Fitting a minibinder to a DsrE family protein

The surface this binder covers is the exposed side of a helix and its neighbouring loops, a patch that mixes charged and nonpolar side chains. It belongs to a DsrE family protein from Pseudomonadota, and the binder is a three-helix miniprotein of 69 residues. Nobody has measured binding here: every structure and outcome is a computed prediction.

The target sequence is: MLGASLPALAQGDAIKVVYHLNEGIEQAARASGNLRNHLGADPNAKIQVVTHGRGIDFLLKDAKNSAGAAFSNDVEELSLRGVEFKVCRNTLQSRKIDPAQIIADGKIAPSGVAEVARLQAKEGYVYLRP

The starting binder is: SEYMEKAVREKYQPVHLAMEKKGASAGDQERILNLFVQARRAARDPKVSDAEVRRMLREAMKVVNKVLA

Backbone model:
């Protein structure tokens, strides 16, 4: 049996999770800790973090975590471990934020809430809200 | 290149697990994470060759091997 020791689950049976962030920096800080614990328990998890409202704030270039360090360091680590971070385009427009202010690891989704729904309904993602 | 960016990510994951199992210090873990972050940034930079990214990975692995020794 080839591949018995390989993570075959990563090819089609991986647990897919969407983290929904809409509350700001304190929620993002909790989510960062939750994400590290989650990946420790299930390294093959497919995780997307979808943000809108104040939830996008930690993905702006100047954001600081609770320790006063650049939040981009946490995002770069988690992105390196496979986490995708998405920013609601409608939020950027309504808050008049230039997309260039989003850190490099942030991706733009047309609508944060629509993306949360789409991932669950169309791609089998389970929902978590830190 | 996208190829090297993926290679850096795939290389880091077993390193991270090994450091946790070894009980590596927070300082050593942060140092190693930063080396891989820098290699991944380099892999994204069109001005940086794949050969240079591979060199950065080799240097990162020297540090990993010392921490896990």
């Amino acid at each position: 049996m080839l591949g018995a020791s390989l993570p075959a689950l990563a090819q089609g049976d991986a647990i897919k999770v969407v983290y929904h962030l809409n509350e700001g920096i304190e929620q993002a800080a909790r989510a960062s800790g939750n994400l590290r614990n989650h990946l420790g328990a299930d390294p093959n998890a497919k995780i997307q973090v979808v943000t809108h409202g104040r939830g996008i704030d930690f993905l702006l270039k100047d954001a600081k975590n609770s320790a006063g360090a650049a939040f981009s360091n946490d995002v770069e680590e988690l992105s390196l471990r496979g986490v995708e971070f998405k920013v609601c385009r409608n939020t950027l427009q309504s808050r008049k934020i230039d997309p260039a202010q989003i850190i490099a690891d942030g991706k733009i989704a047309p609508s944060g809430v629509a993306e949360v729904a789409r991932l669950q309904a169309k791609e089998g993602y389970v929902y978590l809200r830190p | 290149s996208e190829y090297m960016e993926k290679a850096v990510r795939e290389k880091y994951q077993p390193v991270h697990l090994a450091m946790e199992k070894k009980g590596a210090s927070a300082g050593d873990q942060e140092r190693i994470l930063n080396l891989f972050v820098q290699a991944r940034r380099a892999a994204r930079d069109p001005k940086v060759s794949d050969a240079e990214v591979r060199r950065m990975l080799r240097e990162a692995m020297k540090v990993v091997n010392k921490v896990l020794a």

The binder's first helix rests Arg9 and Tyr12 on target Leu80, with Tyr12 and His16 meeting target Arg81. Its second helix sets Leu33, Phe36 and Val37 against the same target helix, while Arg40, Arg41 and Arg44 reach acidic side chains. Each candidate is made from the baseline, the best design so far, and every change is to the binder.

The first candidate changes Lys11 to Gln in the first helix, and Arg54 to Gln and Arg58 to Glu in the third. None of the old residues has a steady target contact. Does the binder attach better than before? Yes, it is predicted to, and this becomes the baseline. The new residues also stay off the target, so contacts don't explain the gain, though a lower positive charge may help.

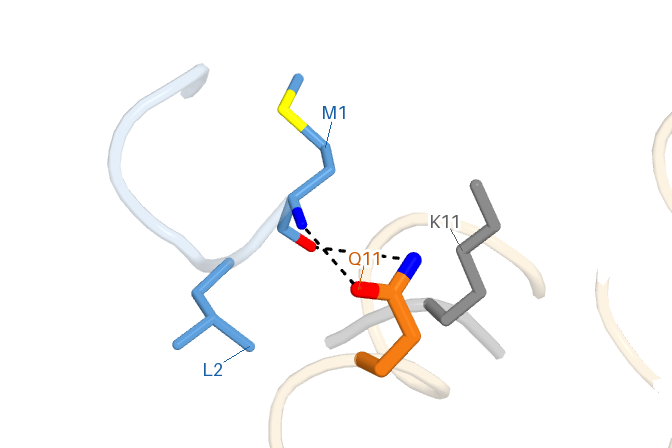
Lys11 to Gln with target Met1 and Leu2, showing the old side chain in gray, the new one in orange and target residues in blue. Throughout, dashed lines are the polar contacts of just the one model drawn; the text goes by what most predictions agree on, which may be fewer bonds.

Next come His16 to Glu and Arg44 to Leu. His16 leans on and hydrogen bonds to target Arg81, while Arg44 touches target Ala104 and forms a salt bridge with Asp105. Do these changes strengthen the binder's hold? Yes, predicted binding is much stronger, and both carry forward. Glu16 makes a salt bridge with Arg81, Leu44 only grazes the old partners, and binder Arg40 loses a hydrogen bond to target Ser79. The new charge pair is a plausible cause, but neither change is tested alone.

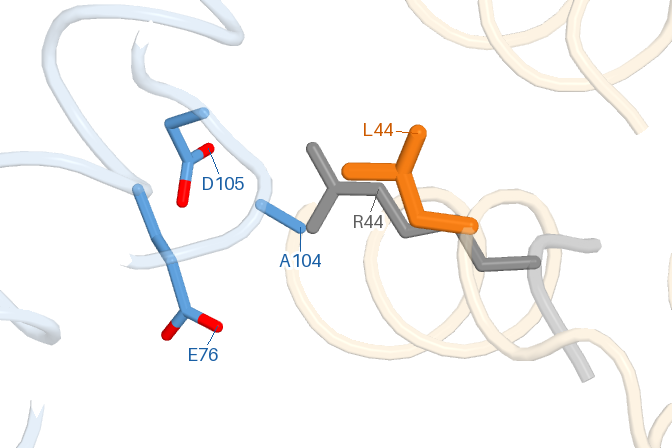
Arg44 to Leu, with target Glu76, Ala104 and Asp105.

Binder Arg9 and Phe36 both lie against target Leu80, and Arg41 pairs with target Glu76. Does changing Arg9 to Glu, Phe36 to Asp and Arg41 to Met improve complementarity? No, modelled binding worsens sharply. The binder sits differently, with Glu9 off the target, Asp36 skimming target Val113 and Ala117, and Met41 on target Ala121. Acids are probably poor neighbours for a leucine, and methionine cannot replace a salt bridge.

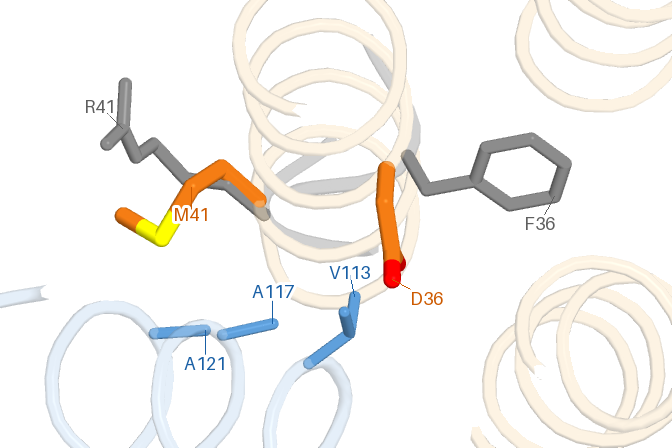
Arg41 to Met and Phe36 to Asp, with target Val113, Ala117 and Ala121 and the old binder overlaid on the new pose.

Another candidate changes Glu16 to His, at the salt bridge with target Arg81, and Glu59 to Asp, at a third-helix position with no lasting contact. Does this compromise recognition? Yes, predicted recognition suffers badly. His16 again touches and hydrogen bonds to Arg81, and Asp59 stays clear. In this setting, a mostly neutral histidine seems a poor substitute for a full negative charge.

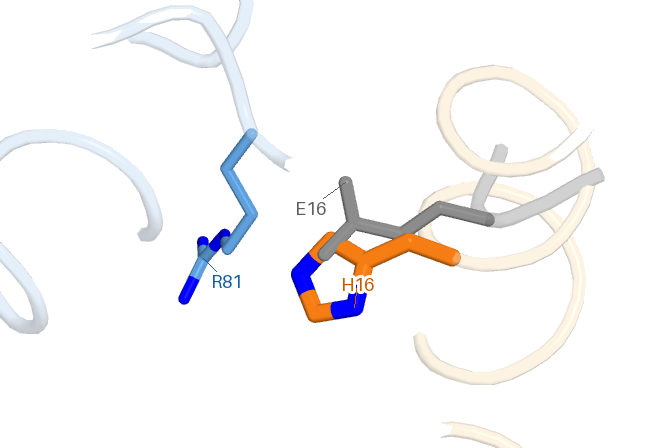
Glu16 to His, with target Arg81.

On the second helix, Val37 touches target Glu76 and Arg41 pairs with it, while Arg40 lies across target Ser79 and Leu80 and bridges to Asp105. Does a candidate with Val37 to Asn, Arg40 to His and Arg41 to Ser bind more tightly than the baseline? No, computed binding is far weaker, and the binder has no reliable placement. The shorter replacements probably cannot sustain either salt bridge.

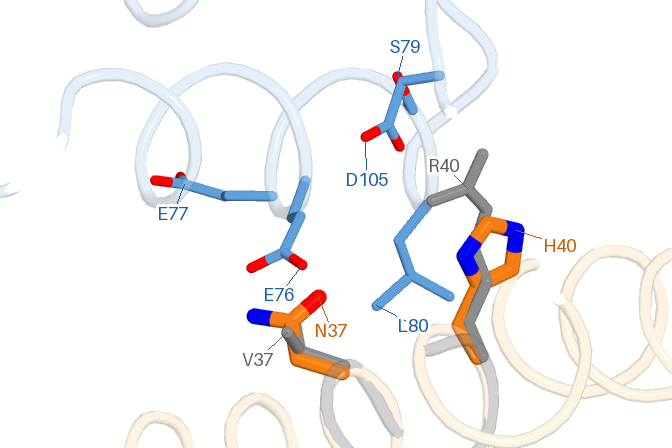
Arg40 to His and Val37 to Asn overlaid on the earlier pose, with target Glu76, Glu77, Ser79, Leu80 and Asp105.

Now take Phe36 to Ser, Arg40 to Glu and Arg41 to Val, replacing residues that cover target Leu80 and pair with its acidic neighbours Asp105 and Glu76. Does the binder attach better? No, it is predicted to attach far less well. No trustworthy arrangement emerges, but losing the aromatic ring and pointing an acid toward Asp105 are both likely costs.

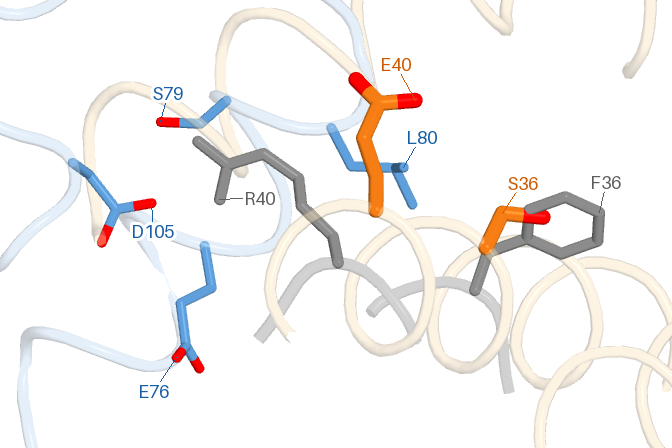
Arg40 to Glu and Phe36 to Ser overlaid on the earlier pose, with target Glu76, Ser79, Leu80 and Asp105.

The next candidate combines Glu16 to His with Asn34 to Arg. Glu16 pairs with target Arg81, whereas Asn34, on the second helix, has no regular partner. Does this strengthen the hold? No, modelled binding gets weaker. His16 merely rests against Arg81 and Arg34 finds no steady contact, which again suggests that the missing salt bridge matters.

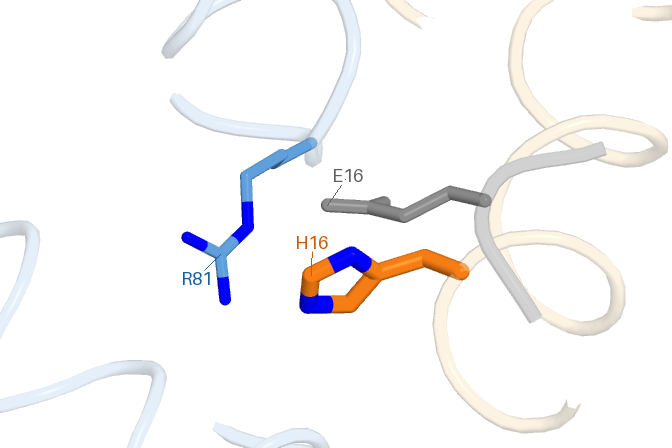
Glu16 to His, shown beside target Arg81.

Binder Arg9 touches target Leu80, and binder Leu33 touches target Glu77. Do Arg9 to Phe and Leu33 to Ala improve the fit? No, predicted binding is much worse. The binder shifts: Phe9 lands on target Arg81 and Gly82, Ala33 only brushes Leu80, and binder Val37 and Leu44 settle against Leu80 and Asp105 respectively. A rigid ring on one helix and lost bulk on the other may tip the binder out of its seat.

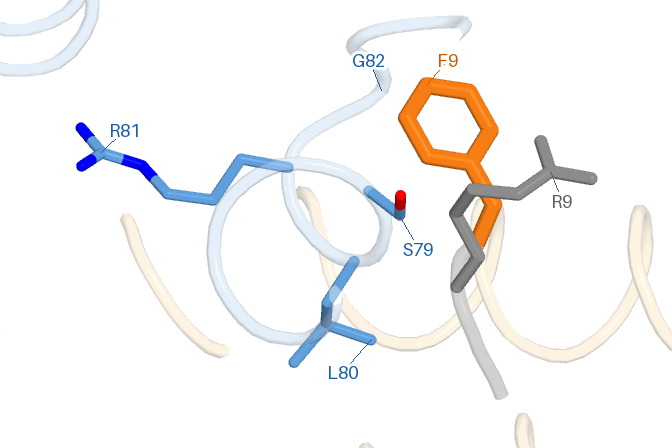
Arg9 to Phe, with target Ser79, Leu80, Arg81 and Gly82.

Consider Glu16 to Tyr, Ala18 to Lys and Arg40 to Lys. Glu16 and Arg40 hold the salt bridges to target Arg81 and Asp105, while Ala18 has no stable contact. Is recognition compromised? Yes, severely so in the prediction. Tyr16 lies against Arg81 without pairing charges, and Lys18 stays free. Lys40 keeps the Asp105 bridge and touches target Glu76, Ser79 and Leu80, so position 16 is the likelier culprit, though the effects cannot be separated.

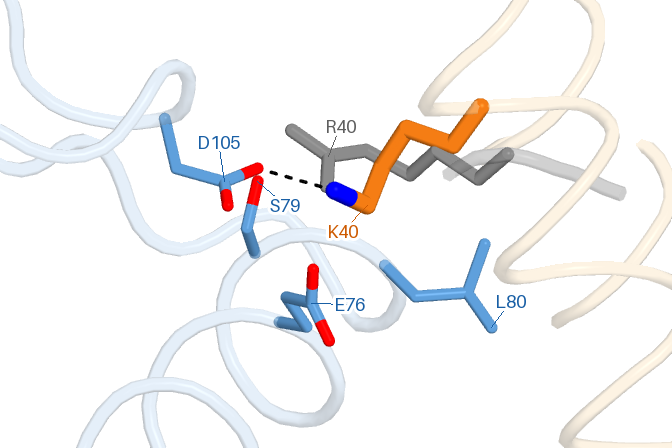
Arg40 to Lys, with target Glu76, Ser79, Leu80 and Asp105.

Tyr12 to Met, Glu16 to Asp and Arg40 to His alter a ring that sits on target Leu80, along with those same salt bridges. Does this candidate bind more tightly than the baseline? No, binding is expected to be far weaker. Its position is too uncertain to read contacts from, but aspartate has less reach than glutamate and histidine is shorter and less charged than arginine, so both bridges may fail.

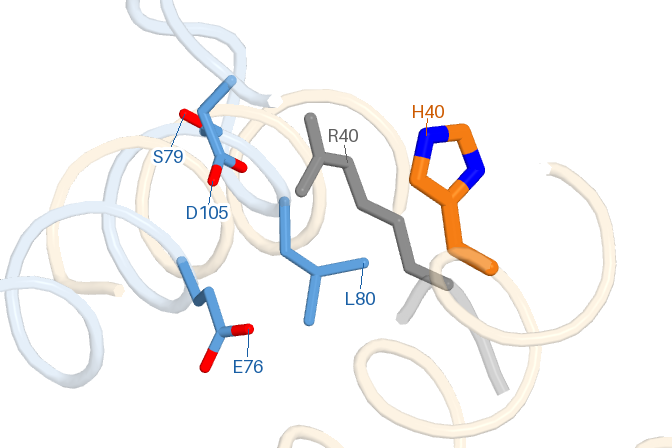
Arg40 to His overlaid on the earlier pose, with target Glu76, Ser79, Leu80 and Asp105.

The following candidate has Arg9 to Ile, Gly27 to Glu in the second helix and Asn65 to Glu in the third. Of the old residues, only Arg9 consistently touches the target, at Leu80. Does the binder attach better now? No, its predicted attachment is poorer. Ile9 still meets Leu80, neither glutamate engages, and binder Gln13 gains a hydrogen bond to the backbone of target Pro43. These contacts do not account for the decline.

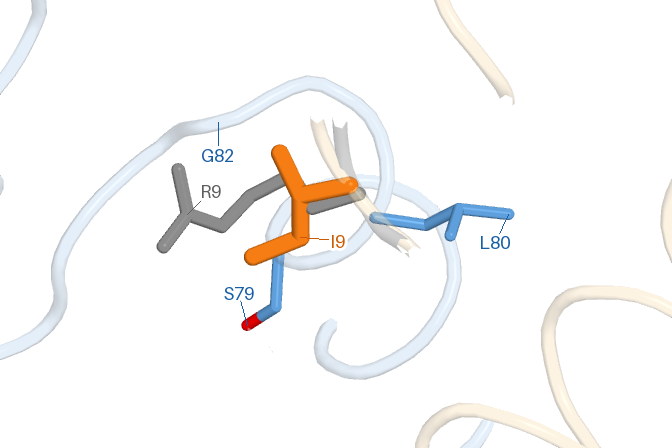
Arg9 to Ile, with target Ser79, Leu80 and Gly82 and the old binder overlaid on the new pose.

Binder Arg41 bridges to target Glu76, and Leu44 sits just within reach of target Ala104 and Asp105. Do Arg41 to Tyr and Leu44 to Met strengthen the grip? No, computed binding weakens greatly, leaving no dependable placement. Every candidate that replaces Arg41 fares badly, which points to its salt bridge, although other changes always come along.

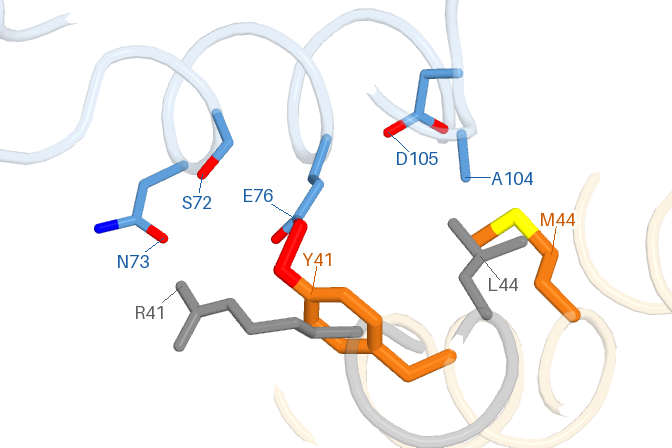
Arg41 to Tyr and Leu44 to Met, with target Ser72, Asn73, Glu76, Ala104 and Asp105.

With Arg9 to Ile and Val37 to Arg, the residues replaced rest on target Leu80 and Glu76 respectively. Does complementarity improve? No, modelled binding is far worse. Ile9 keeps its Leu80 contact, but Arg37 only skims target Asn73, Glu76 and Leu80. Binder Leu33 leaves target Glu77, while binder Glu5 gains a salt bridge to target Lys107. Arginine's broad tip may fit poorly here despite the acids nearby.

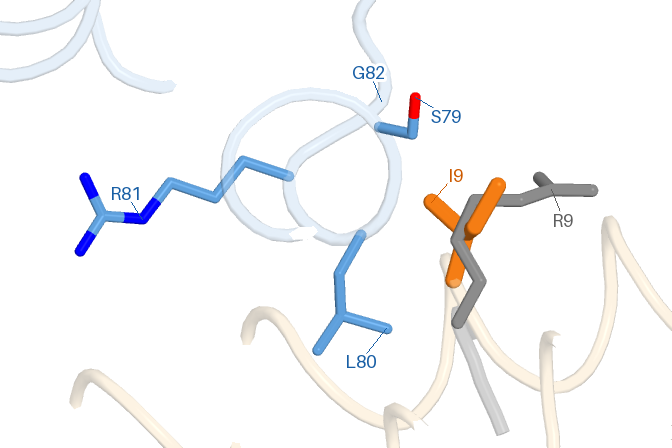
Arg9 to Ile, with target Ser79, Leu80, Arg81 and Gly82.

Another combination is Glu16 to His, Val37 to Lys and Glu59 to Asp. In the baseline, Glu16 pairs with target Arg81, Val37 touches target Glu76, and Glu59 has no steady partner. Does this compromise recognition? No, predicted recognition improves, and this is the new baseline. Lys37 lies along target Glu76, Glu77 and Leu80 and hydrogen bonds to the backbone of Asn73, while His16 touches and hydrogen bonds to Arg81. The binder shifts, bringing its Arg9 onto target Ser79 in place of Arg40, and its Gln13 onto Arg81.

The other two changes did much worse without Val37 to Lys, so the lysine makes the difference. Its slim, flexible chain probably follows the helix surface better than arginine does, while carrying a positive charge into an acidic neighbourhood.

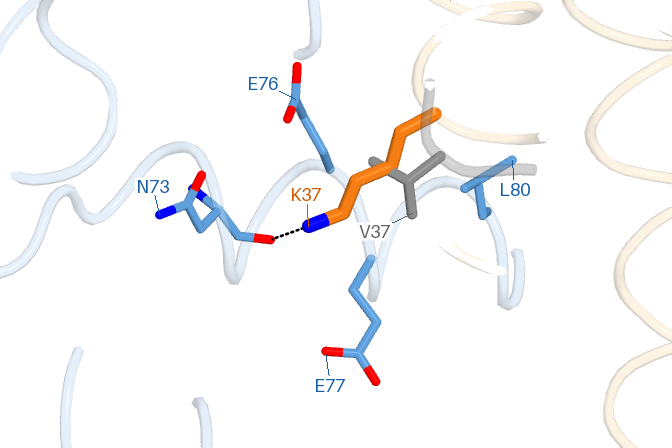
Val37 to Lys, with target Asn73, Glu76, Glu77 and Leu80.

From there, a candidate changes Leu17 to Tyr, Lys37 to Gly and Arg40 to Lys. Leu17 touches target Pro43, Lys37 runs along the target helix, and Arg40 meets target Leu80 and Asp105. Does it bind more tightly than the baseline? No, predicted binding is much weaker. Tyr17 stays on Pro43 and Lys40 keeps its predecessor's partners, adding a hydrogen bond to target Ser79, but Gly37 hardly reaches the surface. Losing Lys37 is the likeliest cost. Glycine may also loosen the helix, and binder Arg9 now sits near the like charge of target Lys107.

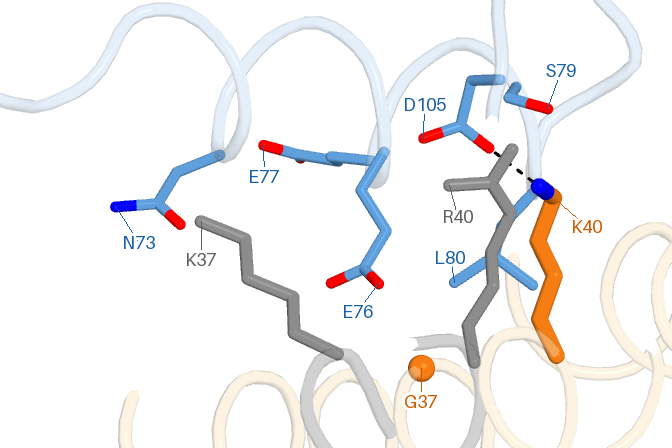
Arg40 to Lys and Lys37 to Gly, with target Asn73, Glu76, Glu77, Ser79, Leu80 and Asp105.

Glu2 to Pro and Gln54 to Glu affect first- and third-helix residues with no lasting target contact. Does the binder attach better afterward? No, it is predicted to attach about as before, so the baseline stands. Neither new residue engages the target, which probably explains the indifference.

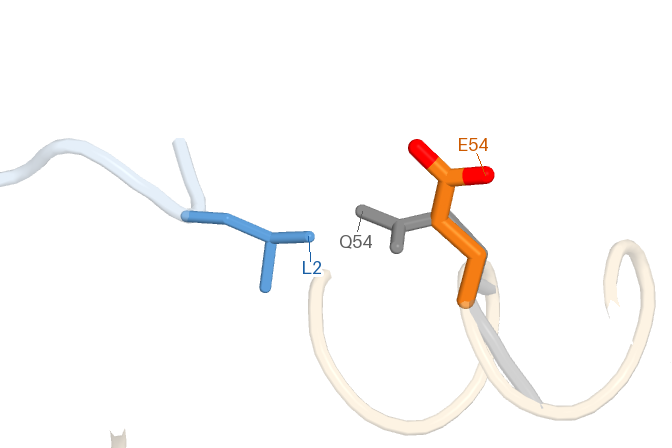
Gln54 to Glu, with target Leu2 and the old binder overlaid on the new pose.

The best design is therefore the candidate that introduces Lys37, and it is predicted to bind far better than the start. It carries Lys11 to Gln, Val37 to Lys, Arg44 to Leu, Arg54 to Gln, Arg58 to Glu and Glu59 to Asp, with position 16 back at its original histidine.

Its sequence is: SEYMEKAVREQYQPVHLAMEKKGASAGDQERILNLFKQARRAALDPKVSDAEVQRMLEDAMKVVNKVLA

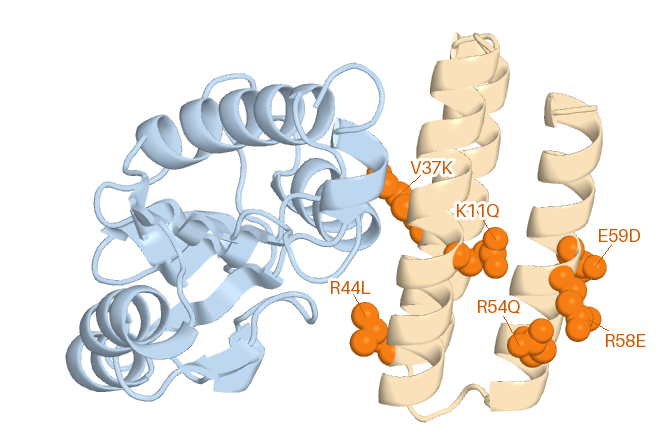
The whole final complex, with the target in pale blue, the binder in pale orange and side chains that differ from the start as orange spheres.

The predictions favor a binder that surrounds target Leu80 with the rings of Tyr12 and Phe36 and the long carbon stems of Arg9, Lys37 and Arg40, supported by Leu33 on target Glu77 and Leu17 on target Pro43. They also favor positive charge facing the target's acids: Arg40 for Asp105, Arg41 for Glu76, and lysine specifically at position 37. Opposite target Arg81, position 16 does best as glutamate when 37 is valine. Histidine serves alongside Lys37, and Glu16 with Lys37 remains untested.

What to avoid is less certain, because the changes come in groups. Still, the predictions count against acids or small residues in place of the side chains around Leu80, uncharged replacements for Arg40 or Arg41, alanine at position 33, and arginine or glycine at position 37.